# Reading a nanobody interface one swap at a time

The target is a DUF3883 domain-containing protein from Streptomyces, possibly just one domain of it.

Target sequence: MPIPFNPDQPEDAPLDRSPGFTAEQVEGKKKPQRRRRGAGYISDPKKRKTIELHAEDHAVAHYEARGWTVEKLGKPYDLRCTRGTEERHVEVKGTTGAPTNVELTINEVLHARDKNNTVALYVVSDIKVDTHTDPYTASEGRVSHYPDWEPAEEDLRPRKYEYRLPDTTG

Starting nanobody binder, numbered sequentially along the chain: EVQLVESGGGLVQPGGSLRLSCTASGMISSLILMGWYRQAPGNQRELAATIFSDGSPYYADSVKGRFTISRDKNTVYLQMNSLKPEDTAVYYCHLYPSSSFPGKGNYWGQGTQVTVSS

Computed backbone of the complex, before any changes:
Amino acid sequence: MPIPFNPDQPEDAPLDRSPGFTAEQVEGKKKPQRRRRGAGYISDPKKRKTIELHAEDHAVAHYEARGWTVEKLGKPYDLRCTRGTEERHVEVKGTTGAPTNVELTINEVLHARDKNNTVALYVVSDIKVDTHTDPYTASEGRVSHYPDWEPAEEDLRPRKYEYRLPDTTG
Amino acid sequence: EVQLVESGGGLVQPGGSLRLSCTASGMISSLILMGWYRQAPGNQRELAATIFSDGSPYYADSVKGRFTISRDKNTVYLQMNSLKPEDTAVYYCHLYPSSSFPGKGNYWGQGTQVTVSS
């Protein structure tokens, strides 16, 4: 049975556009000290957290304005919203980029597909982060809200697998 | 320090119009939304309208089609048309900043009275 993948980064996060340079032009050919892990995503943990909190603020404000009571959970989903007898679970995604793709864990996908749940996806894109303040500040954000969300298999692309090693035979 | 300064309330006949404004002073660069709540005597404070940082408005059903919310930077406006006696209330400016903004939670104005007299 294949192990479900666990995406590690949003695809539409700002890419590190620094050219993939080697340290060969610097003294001793050593690798430059990296501020980021891997190309193509936001590696600064403070910036990532700022983006996440800002997107969550949008989602909370959205549901509270509509009369929902909102509880911030973090797991197994981001928000639990209740209004009378209605209950909705909200997955919140934030990015500084355009709202083209988001990364989901397998648990998020399975949760949204469970018929006992009503799940929303709440995407806040085009977020601006000012890293010259302490703490970092975030502003703006364009909302894409999917209130009855169930991801279709054809809209998903696996990004990473965990492979369980077979026993050695010899 | 954030302060909200409201203006534009008053007395108006049914069918009339008023325009409320609210300006947030201080360092408000990390807004989620601004808006207006209202409270009639003996009632709980209720949402009238909000506008999110992306310009998306949201209206209570009771005012939809008659009220228009708009925002220019740190100033929010509420154009109230076709006013009815049931719109009589104290209107409170509301501001919800990002968690990244120093300071706490929701900010409220002191309120401005709107009276629609038949």
């Amino acid at each position: 049975m294949p192990i479900p993948f666990n995406p590690d980064q949003p695809e539409d996060a700002p890419l590190d556009r620094s050219p993939g340079f080697t340290a060969e032009q610097v003294e001793g050919k050593k690798k430059p000290q990296r501020r980021r892990r891997g190309a193509g995503y936001i590696s600064d943990p403070k910036k990532r957290k700022t983006i996440e909190l800002h997107a969550e603020d949008h989602a909370v404000a959205h549901y509270e304005a509509r009369g929902w009571t909102v509880e911030k959970l973090g797991k197994p989903y981001d928000l639990r919203c209740t209004r009378g007898t209605e209950e909705r679970h909200v997955e919140v995604k934030g990015t500084t980029g355009a709202p083209t793709n988001v990364e989901l864990t397998i648990n998020e996908v399975l949760h949204a597909r469970d018929k006992n749940n009503t799940v929303a996806l709440y995407v806040v894109s085009d977020i601006k982060v000012d890293t010259h303040t302490d703490p970092y500040t975030a502003s703006e954000g364009r909302v894409s809200h999917y209130p009855d969300w169930e991801p279709a298999e054809e809209d998903l692309r696996p990004r990473k697998y965990e492979y369980r090693l077979p026993d050695t035979t010899g | 320090e954030v302060q909200l300064v409201e203006s534009g309330g008053g007395l108006v006949q049914p069918g009339g119009s008023l325009r409320l404004s609210c300006t947030a002073s201080g360092m408000i660069s990390s807004l989620i939304l601004m808006g207006w709540y209202r409270q009639a005597p003996g009632n709980q404070r209720e949402l009238a309208a909000t506008i999110f940082s992306d310009g998306s408005p949201y209206y209570a059903d009771s005012v939809k089609g008659r009220f228009t919310i708009s925002r220019d930077k740190n100033t929010v406006y509420l154009q109230m048309n076709s006013l009815k006696p049931e719109d009589t209330a104290v209107y409170y400016c509301h501001l919800y900043p990002s968690s990244s903004f120093p300071g706490k939670g929701n900010y409220w104005g002191q309120g401005t009275q709107v009276t629609v007299s038949s």

Every structure and effect here is computed, by comparing predicted interfaces, and none is measured.

## 1. What does S53A do in the binder's CDR2?

The swap is predicted to be neutral. S53 only grazes target H58, E140 and G141, whereas alanine rests against E140, and binder Y96 picks up a contact with target D57. The serine hydroxyl seems dispensable, but removing it brings no advantage, so the starting design remains the current lead.

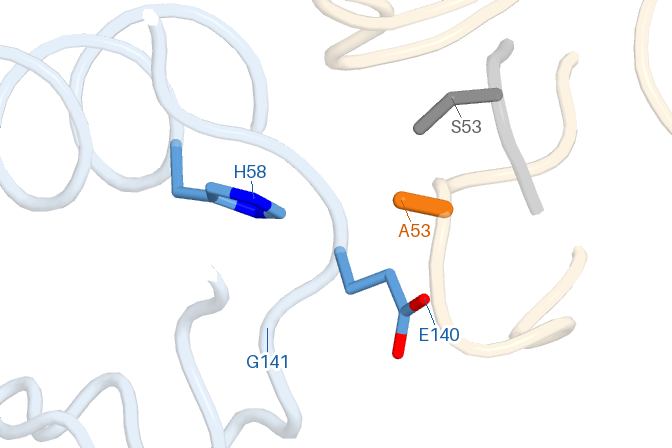
S53A beside target H58, E140 and G141, with the old side chain gray, the new one orange and target residues blue. Throughout, dashed lines are the polar contacts of just the one model drawn; the text follows the consensus of the predictions, so the two can differ.

## 2. How does CDR2 respond to T50P?

This variant is also predicted to be neutral and is set aside. Proline restricts the backbone and removes a hydrogen-bond donor, yet it brushes target A65 just as threonine does. The position probably contributes little directly.

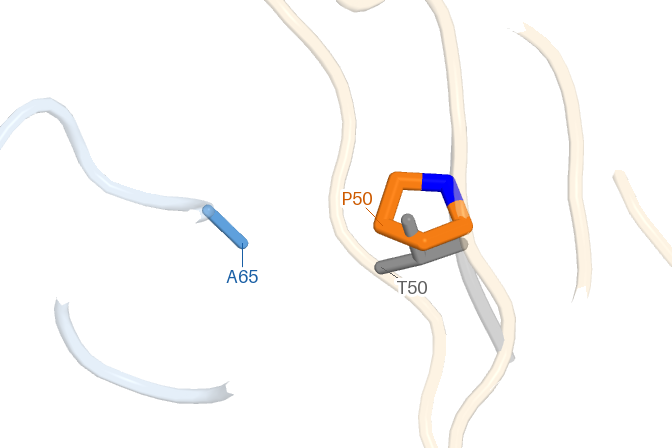
T50P with target A65.

## 3. What happens with I32D in CDR1?

The predicted effect is strongly deleterious, and the swap is dropped. I32 lies against D57 and H58 on a target helix, but with aspartate the binder cannot be placed reliably. A plausible reading is that a greasy contact is lost while a negative charge arrives beside the already negative D57.

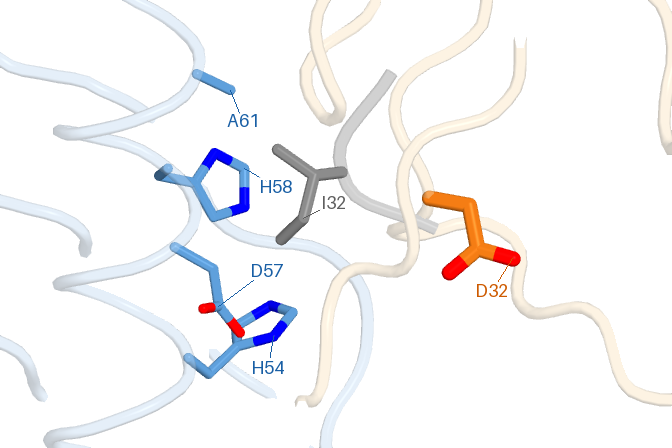
I32D laid onto the earlier design's pose, with target H54, D57, H58 and A61.

## 4. How does S100F fare in CDR3?

It is predicted to be deleterious and is not kept. S100 sits against target T137 and hydrogen-bonds to the backbone of A138, on a strand. With phenylalanine the pose becomes uncertain. The ring cannot make that bond and may be too large for the space.

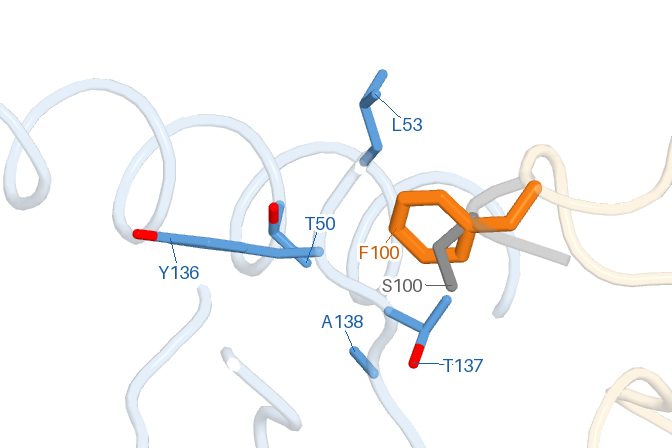
S100F with target T50, L53, Y136, T137 and A138.

## 5. What about Y58K in CDR2?

This swap is predicted to be strongly deleterious, leaving the current lead unchanged. Y58 covers target A65 and R66 at the end of the helix, and the lysine variant finds no dependable pose. Lysine probably lacks the flat surface this patch needs, and its positive charge may repel R66.

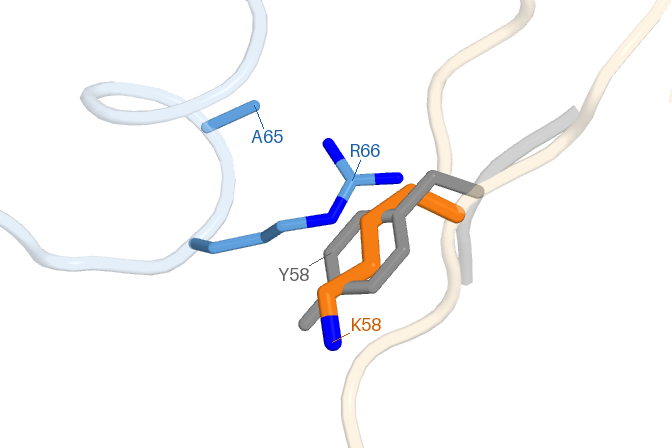
Y58K with target A65 and R66.

## 6. Does L31T in CDR1 make a difference?

Hardly: it is predicted to be neutral and is not adopted. Neither leucine nor threonine touches the target consistently, which likely explains why a smaller, more polar side chain is tolerated. Binder Y96 again reaches target D57, without a net benefit.

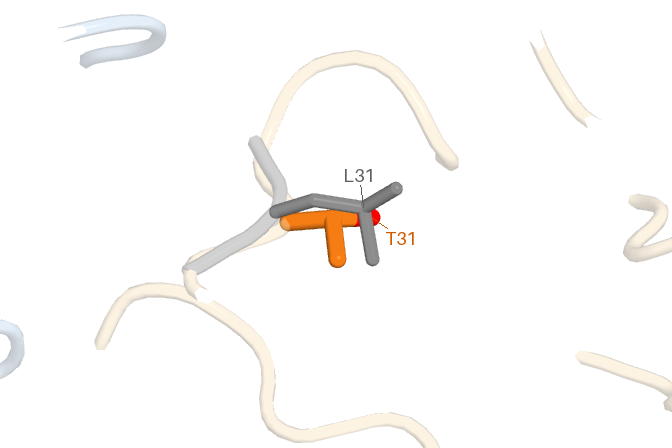
L31T, with no target residue near enough to draw.

## 7. Back at position 32, what does I32Q do?

The variant is predicted to be strongly deleterious and is discarded. Where isoleucine meets target D57 and H58, glutamine leaves the complex without a trustworthy arrangement. Since glutamine is uncharged, repulsion cannot be the whole story at this position. Losing a compact nonpolar side chain could account for both results.

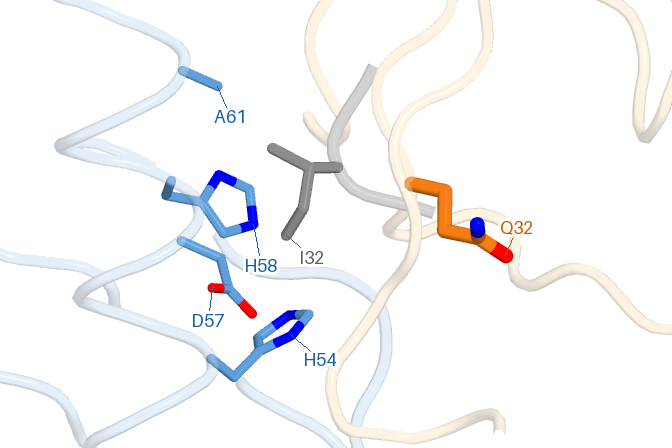
I32Q laid onto the earlier design's pose, with target H54, D57, H58 and A61.

## 8. And what does I32F do?

It too is predicted to be strongly deleterious, so I32 stays. Phenylalanine is hydrophobic, yet this variant cannot be positioned reliably either. Together, the three swaps suggest that the spot beside target D57 and H58 selects for isoleucine's size and branched shape as well as its greasiness.

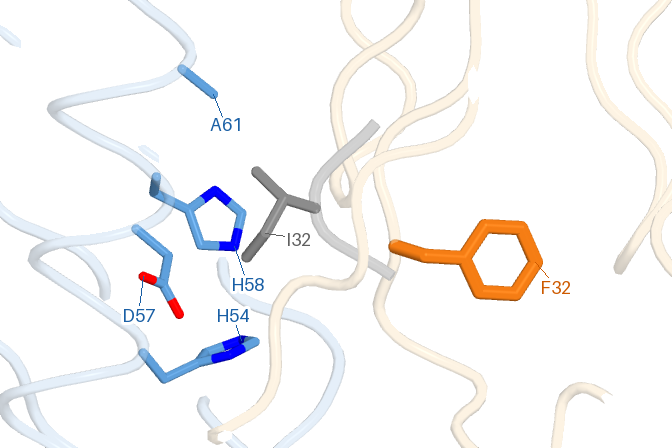
I32F laid onto the earlier design's pose, with target H54, D57, H58 and A61.

## 9. How does L31H compare with the current lead?

The prediction is neutral, and L31 remains. Histidine, like leucine, makes no lasting contact with the target. Elsewhere, binder Y96 gains target D57, while binder Y58 leaves target A65 and binder S98 loses its hydrogen bond to D57. Individual contacts can evidently shift without changing the overall result.

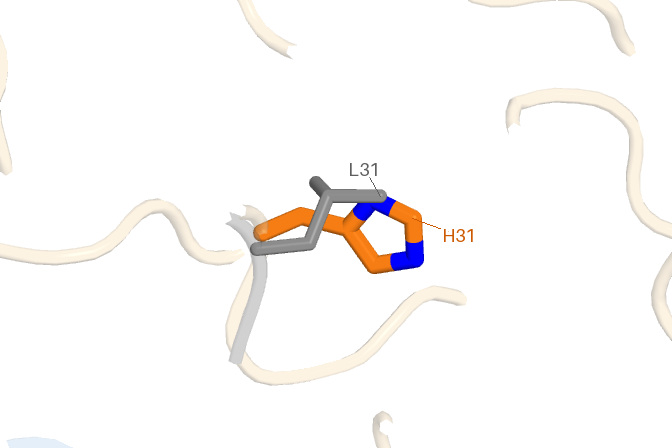
L31H, with no target residue near enough to draw.

## 10. What follows from S30E in CDR1?

The swap is predicted to be deleterious and is left behind. S30 hydrogen-bonds to the backbone of target A138, and with glutamate the binding pose is in doubt. The longer side chain probably cannot reproduce that short link, and its charge may sit poorly near target E140.

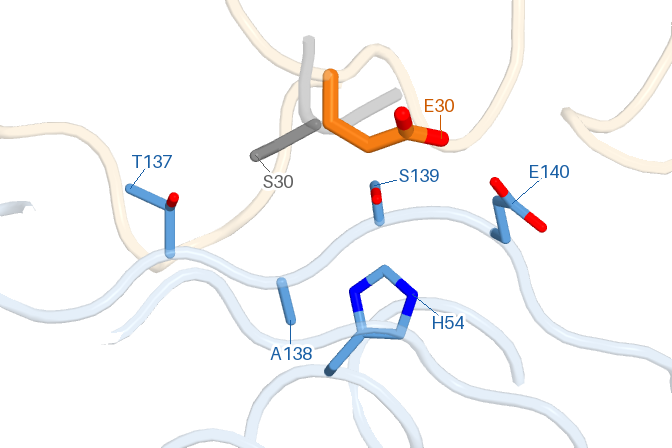
S30E with target H54, T137, A138, S139 and E140.

## 11. What is the effect of L33T in CDR1?

A strongly deleterious effect is predicted, so leucine is retained. L33 leans on A61 in the target helix, and the threonine variant has no convincing placement. A shorter, more polar side chain may cover that methyl group poorly, or may fail to support neighbouring binder residues.

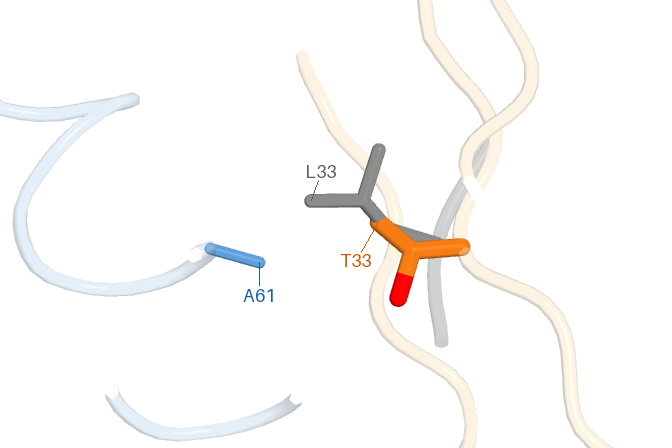
L33T laid onto the earlier design's pose, with target A61.

## 12. Returning to CDR3, how does S100T fare?

It is predicted to be beneficial, and this variant becomes the current lead. Threonine keeps serine's contact with target T137 and its hydrogen bond to the A138 backbone, and also reaches target T50. The gain comes although binder S98 loses its bond to target D57. Compare phenylalanine: the site seems to welcome an extra methyl group on a small hydroxyl-bearing side chain, but not a bulky ring.

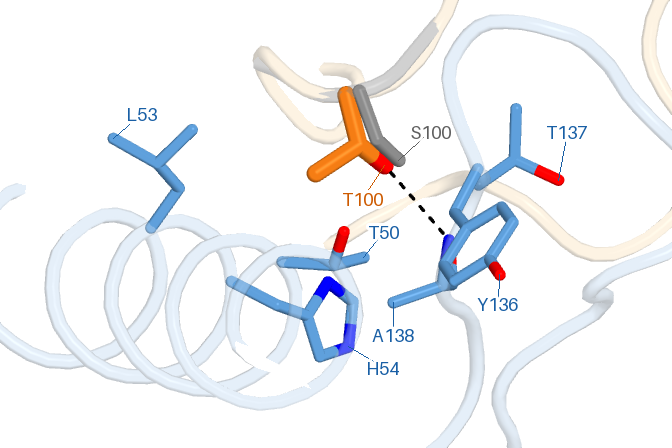
S100T with target T50, L53, H54, Y136, T137 and A138.

## 13. What does P97L do in CDR3?

This swap is predicted to be beneficial and joins S100T in the current lead. Neither proline nor leucine holds a steady contact with the target. However, binder S98 recovers its hydrogen bond to target D57, while binder L33 comes away from target A61. The effect is probably indirect, with the loop settling differently once proline's constraint is removed.

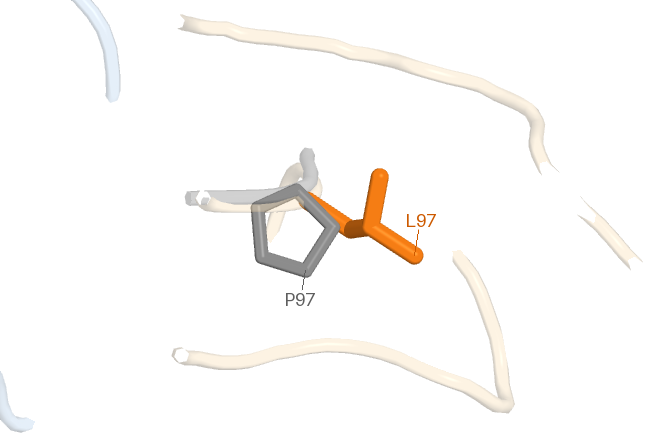
P97L with the old binder laid onto the new pose, and no target residue near enough to draw.

## 14. How does S56D play out in CDR2?

The variant is predicted to be deleterious and is not carried forward. S56 has no consistent partner. Aspartate just skims target R66, and binder D54 comes to rest against target R142. Acids near arginines look attractive, but no salt bridge appears, and these contacts do not explain the decline.

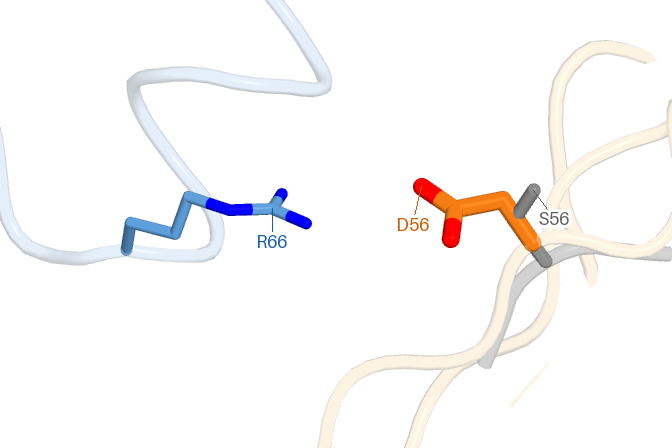
S56D with target R66.

## 15. What comes of K104L in CDR3?

The predicted outcome is strongly deleterious, so K104 stays. Neither side chain engages the target steadily, and the only change is a new backbone hydrogen bond from binder S29 to target S139. The contacts do not account for this loss. Lysine may help shape the loop, or offer long-range attraction to an acidic target surface.

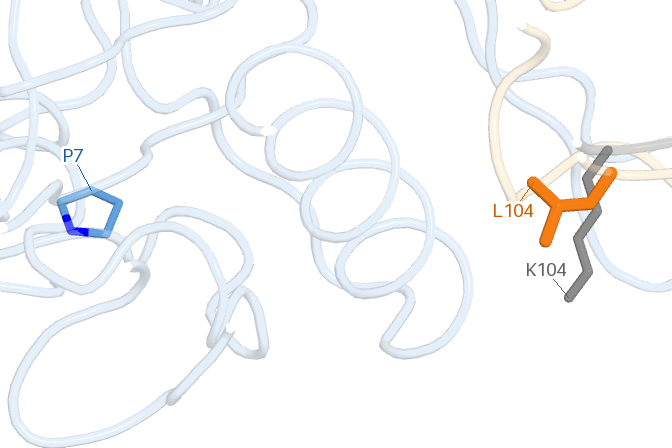
K104L with target P7.

## 16. What does one hydroxyl change in CDR2, with F52Y?

The swap is predicted to be strongly deleterious and is rejected. F52 lies across target A61 and H62. Tyrosine keeps H62 and hydrogen-bonds to target R66, but gives up A61. Binder L33 regains A61, while binder Y58 loses target A65. The hydroxyl may pull the aromatic pair out of its fit along the helix, at a cost the new bond does not repay.

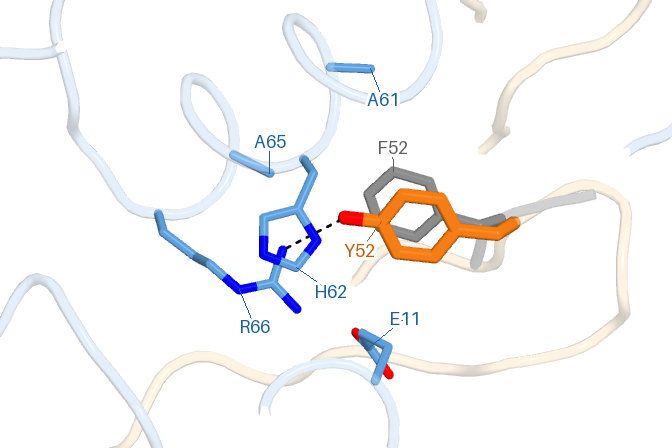
F52Y with target E11, A61, H62, A65 and R66.

## 17. What happens with S99R in CDR3?

It is predicted to be beneficial and is added to the current lead. S99 hydrogen-bonds to target D57 through both backbone and side chain. Arginine keeps the backbone bond, forms salt bridges with target E56 and D57, lies along L53 and D57, and hydrogen-bonds to the L53 backbone. Its reach and charge seem to suit this acidic stretch of helix, outweighing the like charge of nearby target K72 and a contact lost between binder T100 and target L53.

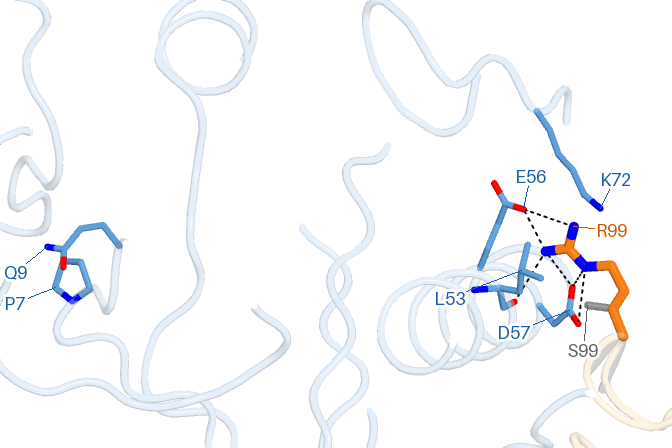
S99R with target P7, Q9, L53, E56, D57 and K72.

## What does this target want from a binder?

The best design overall carries P97L/S99R/S100T. It is predicted to be far better than the start, with a confidently modelled interface.

Final sequence: EVQLVESGGGLVQPGGSLRLSCTASGMISSLILMGWYRQAPGNQRELAATIFSDGSPYYADSVKGRFTISRDKNTVYLQMNSLKPEDTAVYYCHLYLSRTFPGKGNYWGQGTQVTVSS

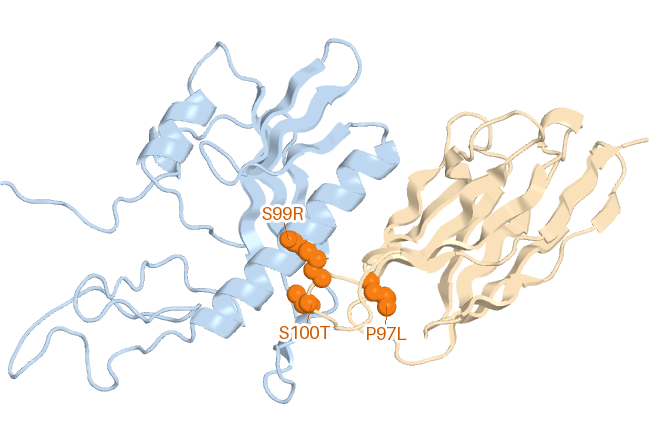
The whole final complex, with the target pale blue, the binder pale orange and side chains that differ from the start as orange spheres.

The predictions favor a binder that follows the target helix from T50 to R66 and also grips the strand at T137 and A138. In CDR3, they favor arginine at 99 for target E56 and D57, threonine at 100 for the strand, and leucine over proline at 97. Binder S30 holds the same strand with a small hydroxyl-bearing side chain.

Along the helix, the modelled fit favors branched, nonpolar I32 against target H58, plain aromatic F52 over target A61 and H62, and Y58 over target A65 and R66. Binder L47, D54, Y96 and S98 also make contacts in the final complex, though none is tested by a swap. L33 and K104 appear worth keeping even without a steady final contact, whereas binder positions 31, 50 and 53 tolerate the swaps tried.

The predictions argue against polar or aromatic replacements for I32, threonine at 33, acids at 30 or 56, a hydroxyl on F52, lysine at 58, a bulky ring at 100 and leucine at 104. They favor added contacts that preserve the existing fit along the helix.